# Recognizing a Mixed Helix and Loop Surface on a Mur Ligase C-Terminal Domain

The target was a Mur ligase C-terminal domain-containing protein from an uncultured bacterium. The Mur ligases help build the peptide part of the bacterial cell wall. The binder was a minibinder, a small protein of 83 residues with three helices that took part in the interface. Both the structures and the verdicts on binding below are computer predictions, the verdicts resting on how a model scored the interface; nothing was measured.

Target sequence: MAAIGAVFAWGLSPLEIKKALPQLKGVAHRLEFVREFKGVKYYNDTAATIPDAAISALGSFEKSIVLIAGGSDKNLDFSAFASQICDKANHLILLKGDATNKLLDKIRKCGEESFVNSIEVVDSMESAVLAAKKIAEVNSVVLLSPGAASFGLFANEFDRGDKFRDAVKKLK

Starting binder sequence: QNEFLYDLNDPEDARKALLFMHEARVIILALYGENADNPEIRRRLVELYAELDELYKSYAGRPFDEEEVERFLAEKLEEILAQ

Folding the sequences together gives this model.
Amino acid sequence: MAAIGAVFAWGLSPLEIKKALPQLKGVAHRLEFVREFKGVKYYNDTAATIPDAAISALGSFEKSIVLIAGGSDKNLDFSAFASQICDKANHLILLKGDATNKLLDKIRKCGEESFVNSIEVVDSMESAVLAAKKIAEVNSVVLLSPGAASFGLFANEFDRGDKFRDAVKKLK
Amino acid sequence: QNEFLYDLNDPEDARKALLFMHEARVIILALYGENADNPEIRRRLVELYAELDELYKSYAGRPFDEEEVERFLAEKLEEILAQ
């Protein structure tokens, strides 16, 4: 590694090199398995700060999904994410914010009435995880994949992910 | 013309730029998680994460330059991890 890194760092894409390192050890905060609790698997994808990343995370699971999403908007288009939520999420919990308002507007157009009426908007990660615990069924997944920025409720994406991990680890 | 320069006024180019920046941020987040035992490296990775956000904002009014971002990330990570 050191010899290859020294010679090829000048000739190789740094992102190509750095992308390989997390794959060998797993990637914290990107589809990170946190805990299985009472038959429910909890995944931390706080790295999903844009809709396309959250769409990809949703597609990674074939089981029932309780999605924790939303947050702050950096003037992004949420149409595709809303459509994928309507198609793939079994339950949705939204973090308060202006991205959440945009998502809700779009979801109300594609979602079945019962799904839309069951959506919970929360103002903390602890509340989000507790809400997810109440609704999640055995063999389902609770996925934090916000598709949005973290400012407003959190200091940054590290803080958002750490709060999720802490709340999940405290479940009893 | 240049395959590494993106026009952020074009919706598809803007999407590609955001995906590229997402990949850059994922690398920083992964390294943050792997360095739980080194608070100084963690602090500098949080700073780098914020510096990437400022670099992205600097492309307002000019083409997004993928190679500039790669060089910036590589130089900063080399400095941070060489401690």

The site posed a mixed chemical problem. Target helices offered nonpolar side chains such as Ile4, Phe8, Ile17, Leu21 and Phe158, while charged groups (Lys18, Asp52, Lys74, Glu157) lay among them, and the loop around Ala47 exposed polar backbone. A binder had to cover the greasy patches and also satisfy the charges.

In the starting model, the binder's helix 1 did most of the work. Its Arg15 formed a salt bridge with target Asp52, its His22 hydrogen-bonded to the backbone of target Ala47, and its Leu29 packed against target His29, Ala47 and Phe158. From helix 2, Asp53 paired with target Lys74. From helix 3, Glu70 and Ala74 touched target Pro14. This design was the first current lead.

## E23A, A24M, Y32L and E34F

Tagged E23A, A24M, Y32L and E34F, all on helix 1, the binder was predicted to bind the target less readily, and the current lead stood. Tyr32 had packed on target Phe158, and Glu23 had lightly touched target Arg30; Ala24 and Glu34 had no steady contact. The model gave no dependable placement for the new side chains. Leucine's lack of an aromatic ring to set against Phe158 may have contributed, but four changes came together and none can be blamed alone.

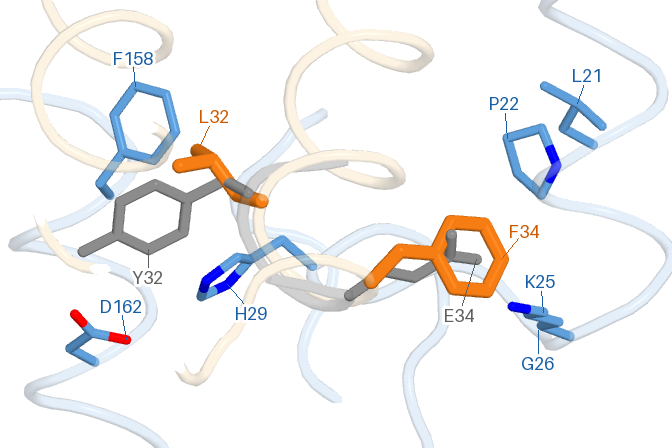
Y32L and E34F laid onto the earlier design's pose, with old side chains gray, new ones orange and target residues, including Phe158, Asp162 and Lys25, blue. Dashes in these pictures mark polar contacts in a single prediction; only those that persist from model to model count as bonds in the text.

## H22N, V26I, E34D and E70K

With H22N, V26I, E34D and E70K installed, the binder was predicted to prove far inferior, so the current lead was kept. On helix 1, His22 had combined its hydrogen bond to the Ala47 backbone with packing on target Ala47, Ile50 and Ala53, while Val26 had lain against target Arg30. Glu70, on helix 3, had rested on target Pro14. The new contacts could not be read with confidence. Asparagine is smaller than histidine and probably filled the Ala47 pocket less well, though the other substitutions may have shared in the loss.

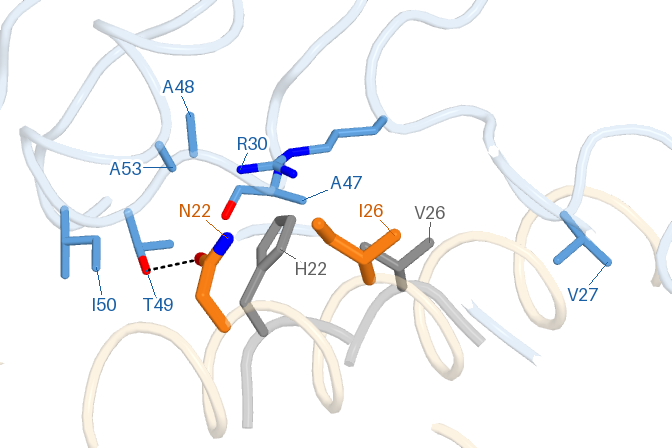
H22N and V26I, near target Ala47, Ile50, Ala53 and Arg30.

## H22L and A24M

H22L and A24M versus the current lead, on predicted binding: advantage to the current lead, which remained in place. His22 again gave up its place beside target Ala47, Ile50 and Ala53, this time to a nonpolar side chain; Ala24 had made no steady contact. The candidate's own pose was too uncertain to interpret. Leucine cannot make a side-chain hydrogen bond, so the one to the Ala47 backbone must have gone, a plausible part of the cost.

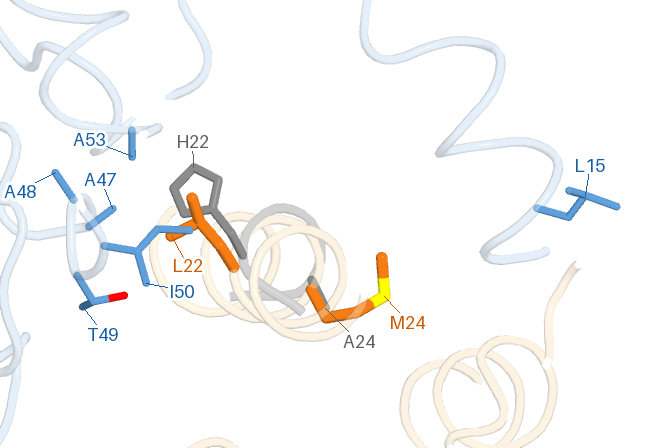
H22L and A24M, near target Ala47, Ile50 and Ala53.

## L18I and V46Q

Binding was evaluated computationally for L18I and V46Q, which together were predicted to hurt it badly; neither was carried forward. Leu18, on helix 1, had only grazed target Ile50 and Leu76. Val46, on helix 2, had packed on target Phe158. No reliable new pose emerged. A polar glutamine amide is a poorer match than valine for an aromatic ring, which may explain some of the loss, but L18I was never separated from it.

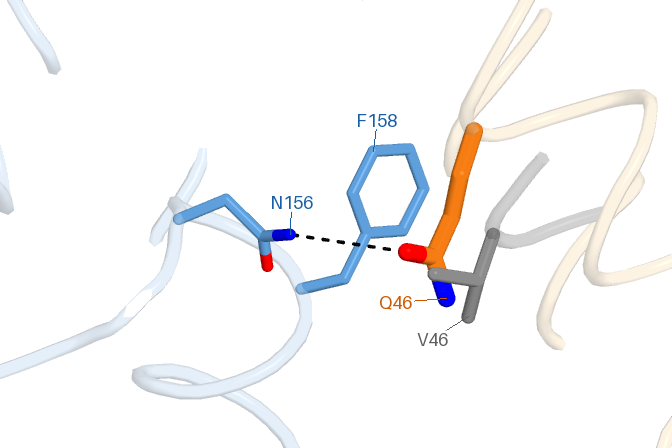
V46Q, near target Phe158 and Asn156.

## Y32L and Y49N

Tagged Y32L and Y49N, the binder was predicted to bind the target much less readily, and the current lead was unchanged. Both tyrosines had packed on target Phe158, Tyr32 from helix 1 and Tyr49 from helix 2, and Tyr49 had also packed on and hydrogen-bonded to target Glu157. The replacements could not be placed confidently. Two aromatic rings were removed from around Phe158 at once, a likely weakness, but the pair does not show which one mattered.

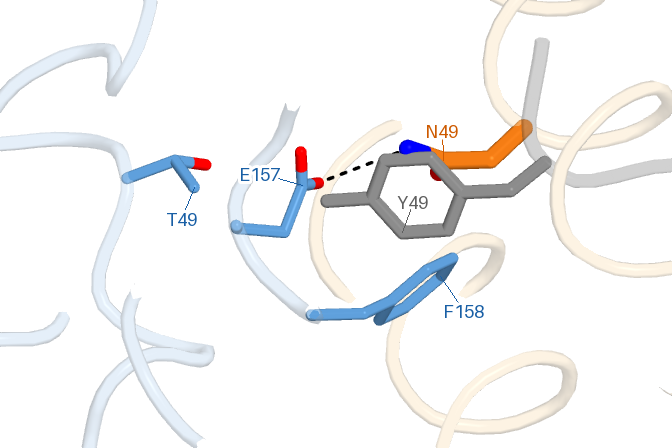
Y49N, near target Glu157, Phe158 and Thr49.

## V26W and L77Y

With V26W and L77Y installed, the binder was predicted to prove inferior, and the current lead was retained. Val26, on helix 1, had packed on target Arg30, whereas Leu77, on helix 3, had no steady contact. The model offered no firm view of either new aromatic side chain. Tryptophan is far bulkier than valine and may have been hard to fit between the two proteins, though L77Y could equally have done harm.

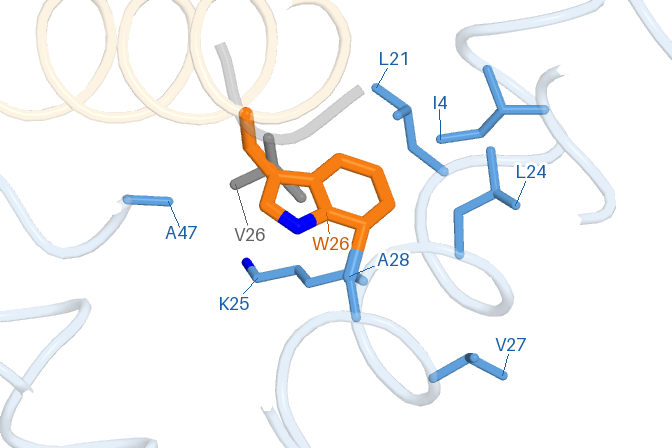
V26W, near target Val27, Ala28, Leu24 and Lys25.

## H22Y, A24D, I27L and D53N

H22Y, A24D, I27L and D53N versus the current lead, on predicted binding: a large advantage to the current lead, which was kept. His22 had served the Ala47 loop and Asp53, on helix 2, had formed a salt bridge with target Lys74. Ala24 and Ile27 had no steady contacts. The new arrangement was not confidently modelled. Asparagine carries no charge, so the salt bridge to Lys74 could not have survived, one probable cost among four entangled changes.

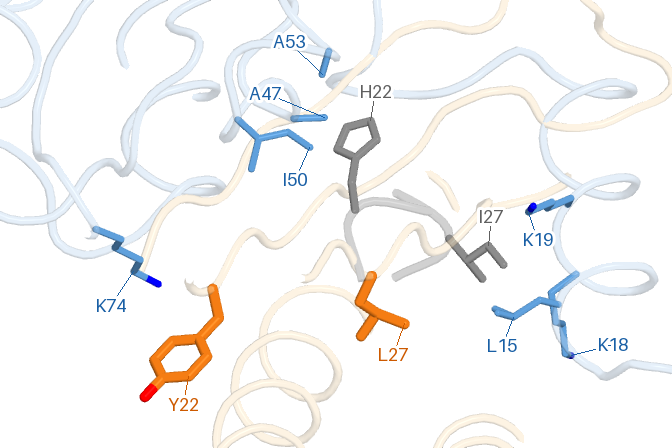
H22Y and I27L laid onto the earlier design's pose, near target Ala47, Ile50, Ala53 and Lys18.

## A14K and L19I

Binding was evaluated computationally for A14K and L19I, which together were predicted to help it, and the candidate became the current lead. Both positions lie on helix 1. Ala14 had made no steady contact; Lys14 gained a side-chain hydrogen bond to the backbone of target Asn75. Ile19 kept the packing on target Asp52 that Leu19 had made. Elsewhere, Arg15 now also packed on Asp52, Glu23 formed a salt bridge with target Lys18, and Glu70 hydrogen-bonded to the backbone of target Leu15. Lysine's polar group probably contributed by reaching a partner that alanine could not, but L19I was not tested apart from it.

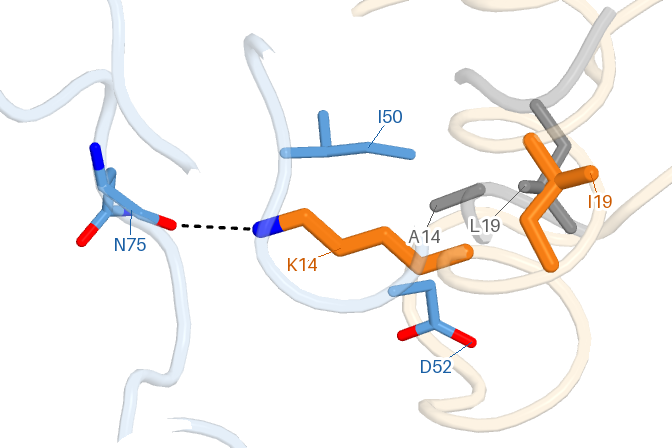
A14K and L19I, near target Asn75, Asp52 and Ile50.

## I28L and A74V

Tagged I28L and A74V, the binder was predicted to bind the target much less readily, leaving the current lead in place. Ile28, on helix 1, had brushed target Phe158, and Ala74, on helix 3, had packed on target Pro14. The candidate lacked a trustworthy pose. Both substitutions kept the side chains nonpolar, and the known contacts do not explain so large a drop.

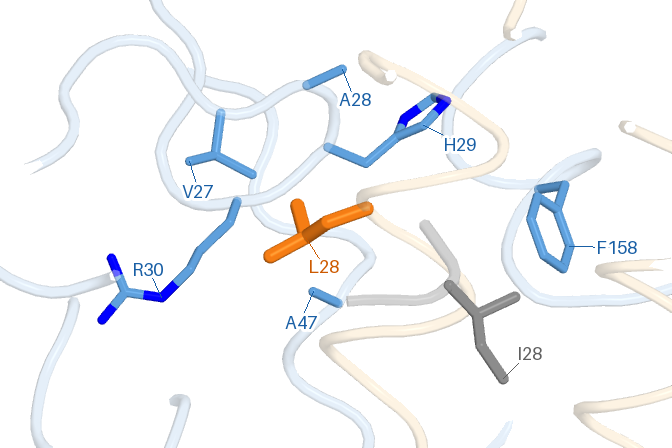
I28L laid onto the earlier design's pose, near target Phe158, Ala47 and His29.

## L29V and A74V

With L29V and A74V installed, the binder was predicted to prove far inferior, and the current lead did not change. Leu29, on helix 1, had packed against target His29, Ala47 and Phe158; Ala74 had touched Pro14 from helix 3. Where the new side chains settled was unclear. Valine is smaller than leucine and probably covered less of that nonpolar surface, although A74V was present too.

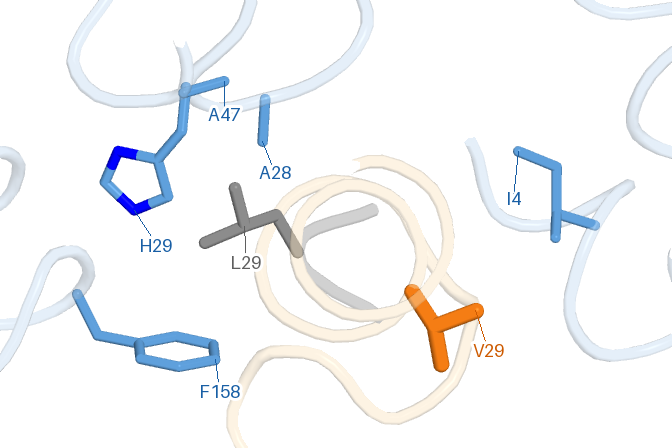
L29V laid onto the earlier design's pose, near target His29, Ala47 and Phe158.

## A36K, Y49G, A74V and E78A

A36K, Y49G, A74V and E78A versus the current lead, on predicted binding: a large advantage to the candidate, which became the new lead. Val74 now packed on target Pro14, Ile17, Lys18 and Leu21, where Ala74 had met only Pro14. Ala78, also on helix 3, gained packing on Pro14 that Glu78 had lacked. Gly49 gave up Tyr49's contacts with Glu157 and Phe158, and position 36, in a loop, touched nothing before or after.

The pose also shifted. Glu23 exchanged its Lys18 salt bridge for a hydrogen bond and packing with target His29, Arg25 packed on target Glu157, and Val26 left target Arg30. The larger nonpolar surface on helix 3 is a reasonable explanation, but the four substitutions were not separated, and A74V had already appeared in two weaker candidates.

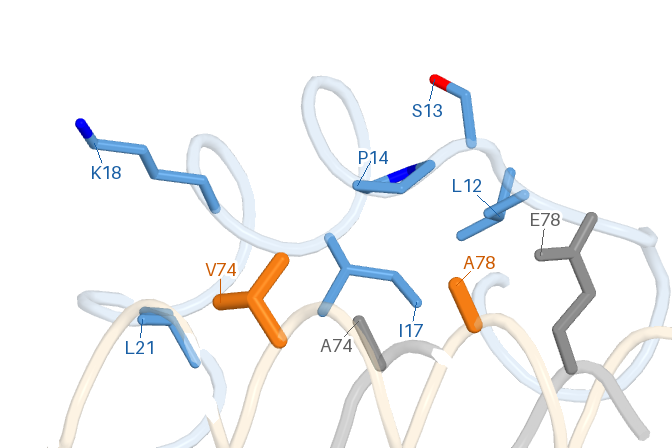
A74V and E78A, near target Pro14, Ile17, Lys18 and Leu21.

## L29V and L73F

Binding was evaluated computationally for L29V and L73F, which together were predicted to hurt it severely; the current lead was kept. In the shifted pose, Leu29 packed on target Thr46, Ala47, Glu157 and Phe158. Leu73, on helix 3, had no steady contact. The replacements could not be located reliably. Valine's smaller size again offers a likely partial reason, with L73F as an unresolved companion.

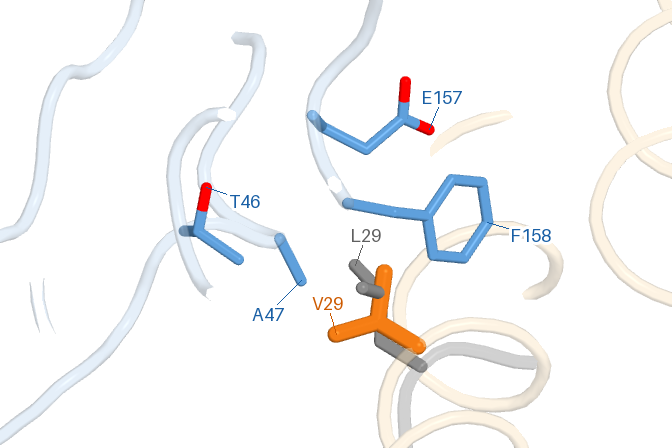
L29V, near target Thr46, Ala47, Glu157 and Phe158.

## L18E, E23A, E34L and L45M

Tagged L18E, E23A, E34L and L45M, the binder was predicted to bind the target much less readily, and the current lead held. This pose was readable. Glu18 still packed on target Ile50, and Met45, on helix 2, touched Phe158 as lightly as Leu45 had. Ala23 lost the hydrogen bond and packing with target His29, and Leu34 lost the contacts Glu34 had made with target Ile4 and Phe8. Ile19, Arg25 and Ile27 also lost their packing on target Asp52, Glu157 and Lys25. Alanine has no polar group to replace Glu23's, a probable part of a wider loosening.

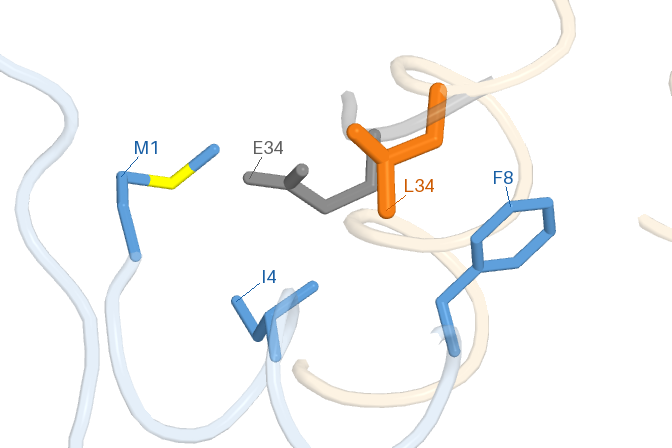
E34L, near target Ile4, Phe8 and Met1.

## R25Q, I28V, D53E and E70G

With R25Q, I28V, D53E and E70G installed, the binder was predicted to prove far inferior, so none was carried forward. Arg25 had held target Glu157 by a salt bridge, Ile28 had packed on Phe158, Asp53 had paired with Lys74, and Glu70 had bridged to Lys18 while packing on Leu21. The new pose was not dependable. Glutamine and glycine carry no side-chain charge, so two salt bridges were necessarily lost, which probably weighed heavily.

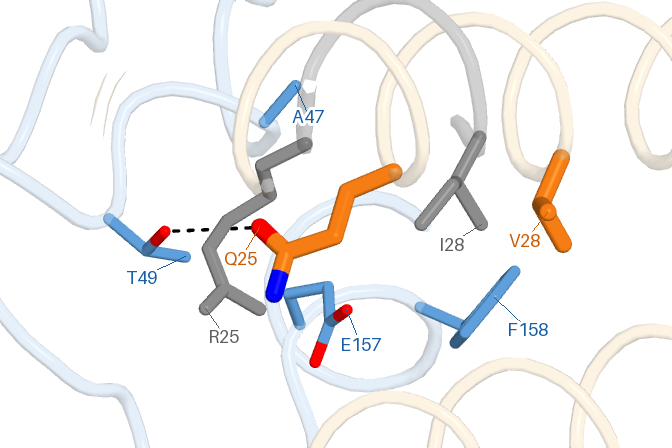
R25Q and I28V, near target Glu157, Phe158 and Ala47.

## I28L and L29V

I28L and L29V versus the current lead, on predicted binding: a large advantage to the current lead, which stayed. Leu28 still packed on target Phe158. Val29 kept Ala47 and Phe158 but lost Thr46 and Glu157, consistent with its smaller size. Farther off, Glu23 lost its contacts with target His29, and Arg42, on helix 2, lost a salt bridge with target Asp162.

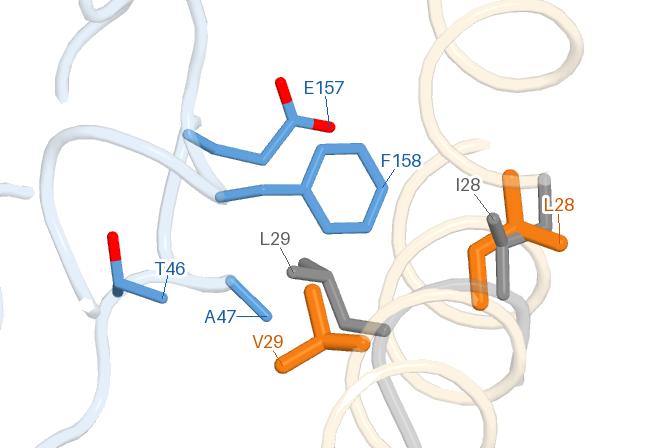
I28L and L29V, near target Phe158, Ala47, Thr46 and Glu157.

## D13E and L29V

Binding was evaluated computationally for D13E and L29V, which together were predicted to hurt it, and the current lead remained. Position 13, on helix 1, made no steady contact in either form. Val29 again kept Ala47 and Phe158 while losing Thr46 and Glu157. The Glu23 hydrogen bond to His29 and the Arg42 salt bridge to Asp162 vanished as well. With Glu13 touching nothing, the smaller side chain at 29 was the likelier source of the loss.

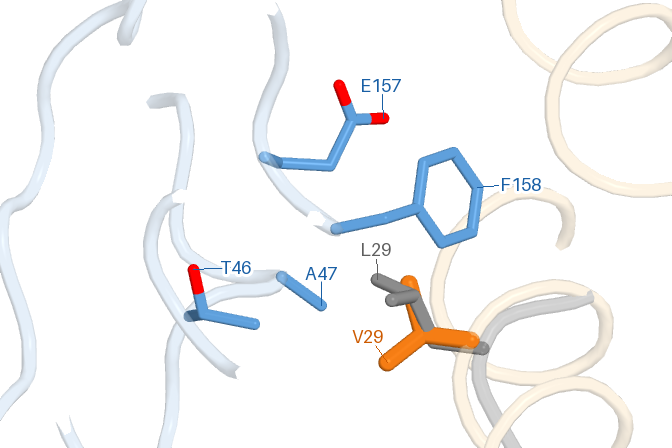
L29V, near target Thr46, Ala47, Glu157 and Phe158.

## I28L, L29R, V74A and A78E

Tagged I28L, L29R, V74A and A78E, the binder was predicted to bind the target much less readily, and the current lead was unaltered. Ile28 and Leu29 had packed on target Phe158, Val74 had covered Pro14, Ile17, Lys18 and Leu21, and Ala78 had met Pro14. The new pose was too uncertain to trace. Arginine brought a charge into a largely nonpolar contact, a probable penalty, but the changes on helix 3 may have added their own.

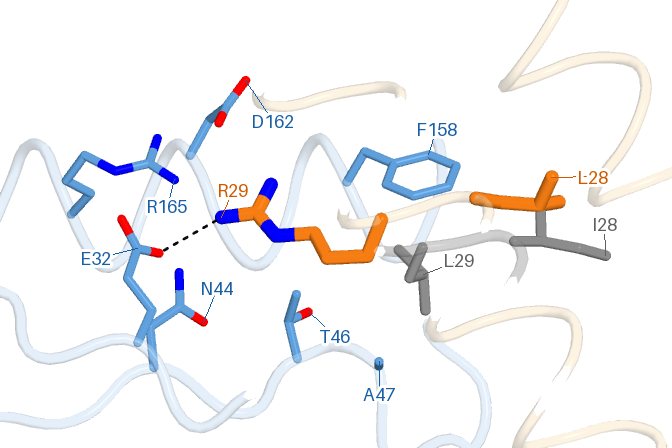
L29R and I28L, near target Phe158, Ala47, Thr46 and Asp162.

## The final design

The best design overall was the candidate that joined A36K, Y49G, A74V and E78A to the earlier A14K and L19I. It was predicted to bind far better than the starting design, through a confidently modelled interface.

Final binder sequence: QNEFLYDLNDPEDKRKALIFMHEARVIILALYGENKDNPEIRRRLVELGAELDELYKSYAGRPFDEEEVERFLVEKLAEILAQ

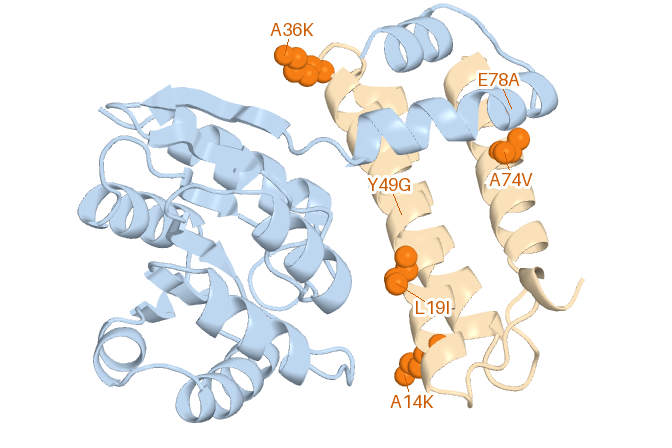
The whole final complex, target pale blue and binder pale orange, with the side chains that differ from the start shown as orange spheres.

## What this target asks of a binder

The predictions favor a helix 1 that alternates nonpolar packing with well-placed polar groups. Position 29 calls for leucine: valine accompanied a loss every time it appeared, and arginine fared no better. Position 28 favors isoleucine over leucine or valine, though the contacts do not show why. At 22, histidine suits the Ala47 loop; asparagine, leucine and tyrosine all came with losses, always in company. Tyrosine at 32 is favored over leucine on similar evidence.

Charges should face their opposites: Arg15 toward target Asp52, Arg25 toward Glu157, Asp53 toward Lys74 and Glu70 toward Lys18. Glu23 is worth keeping for target His29, and Lys14 for the Asn75 backbone.

On helix 3, small to medium nonpolar side chains at 74 and 78 suit the surface around target Pro14, Ile17 and Leu21. The support for Val74 is conditional, since it also appeared in losing combinations. On helix 2, valine at 46 is favored against Phe158, while Tyr49 proved dispensable in the best combination.

What to avoid, on these predictions, is trimming Leu29, placing charge in its nonpolar contact, or neutralizing a salt-bridging residue. Most substitutions were tested in groups, so these remain preferences to test singly, and at the bench.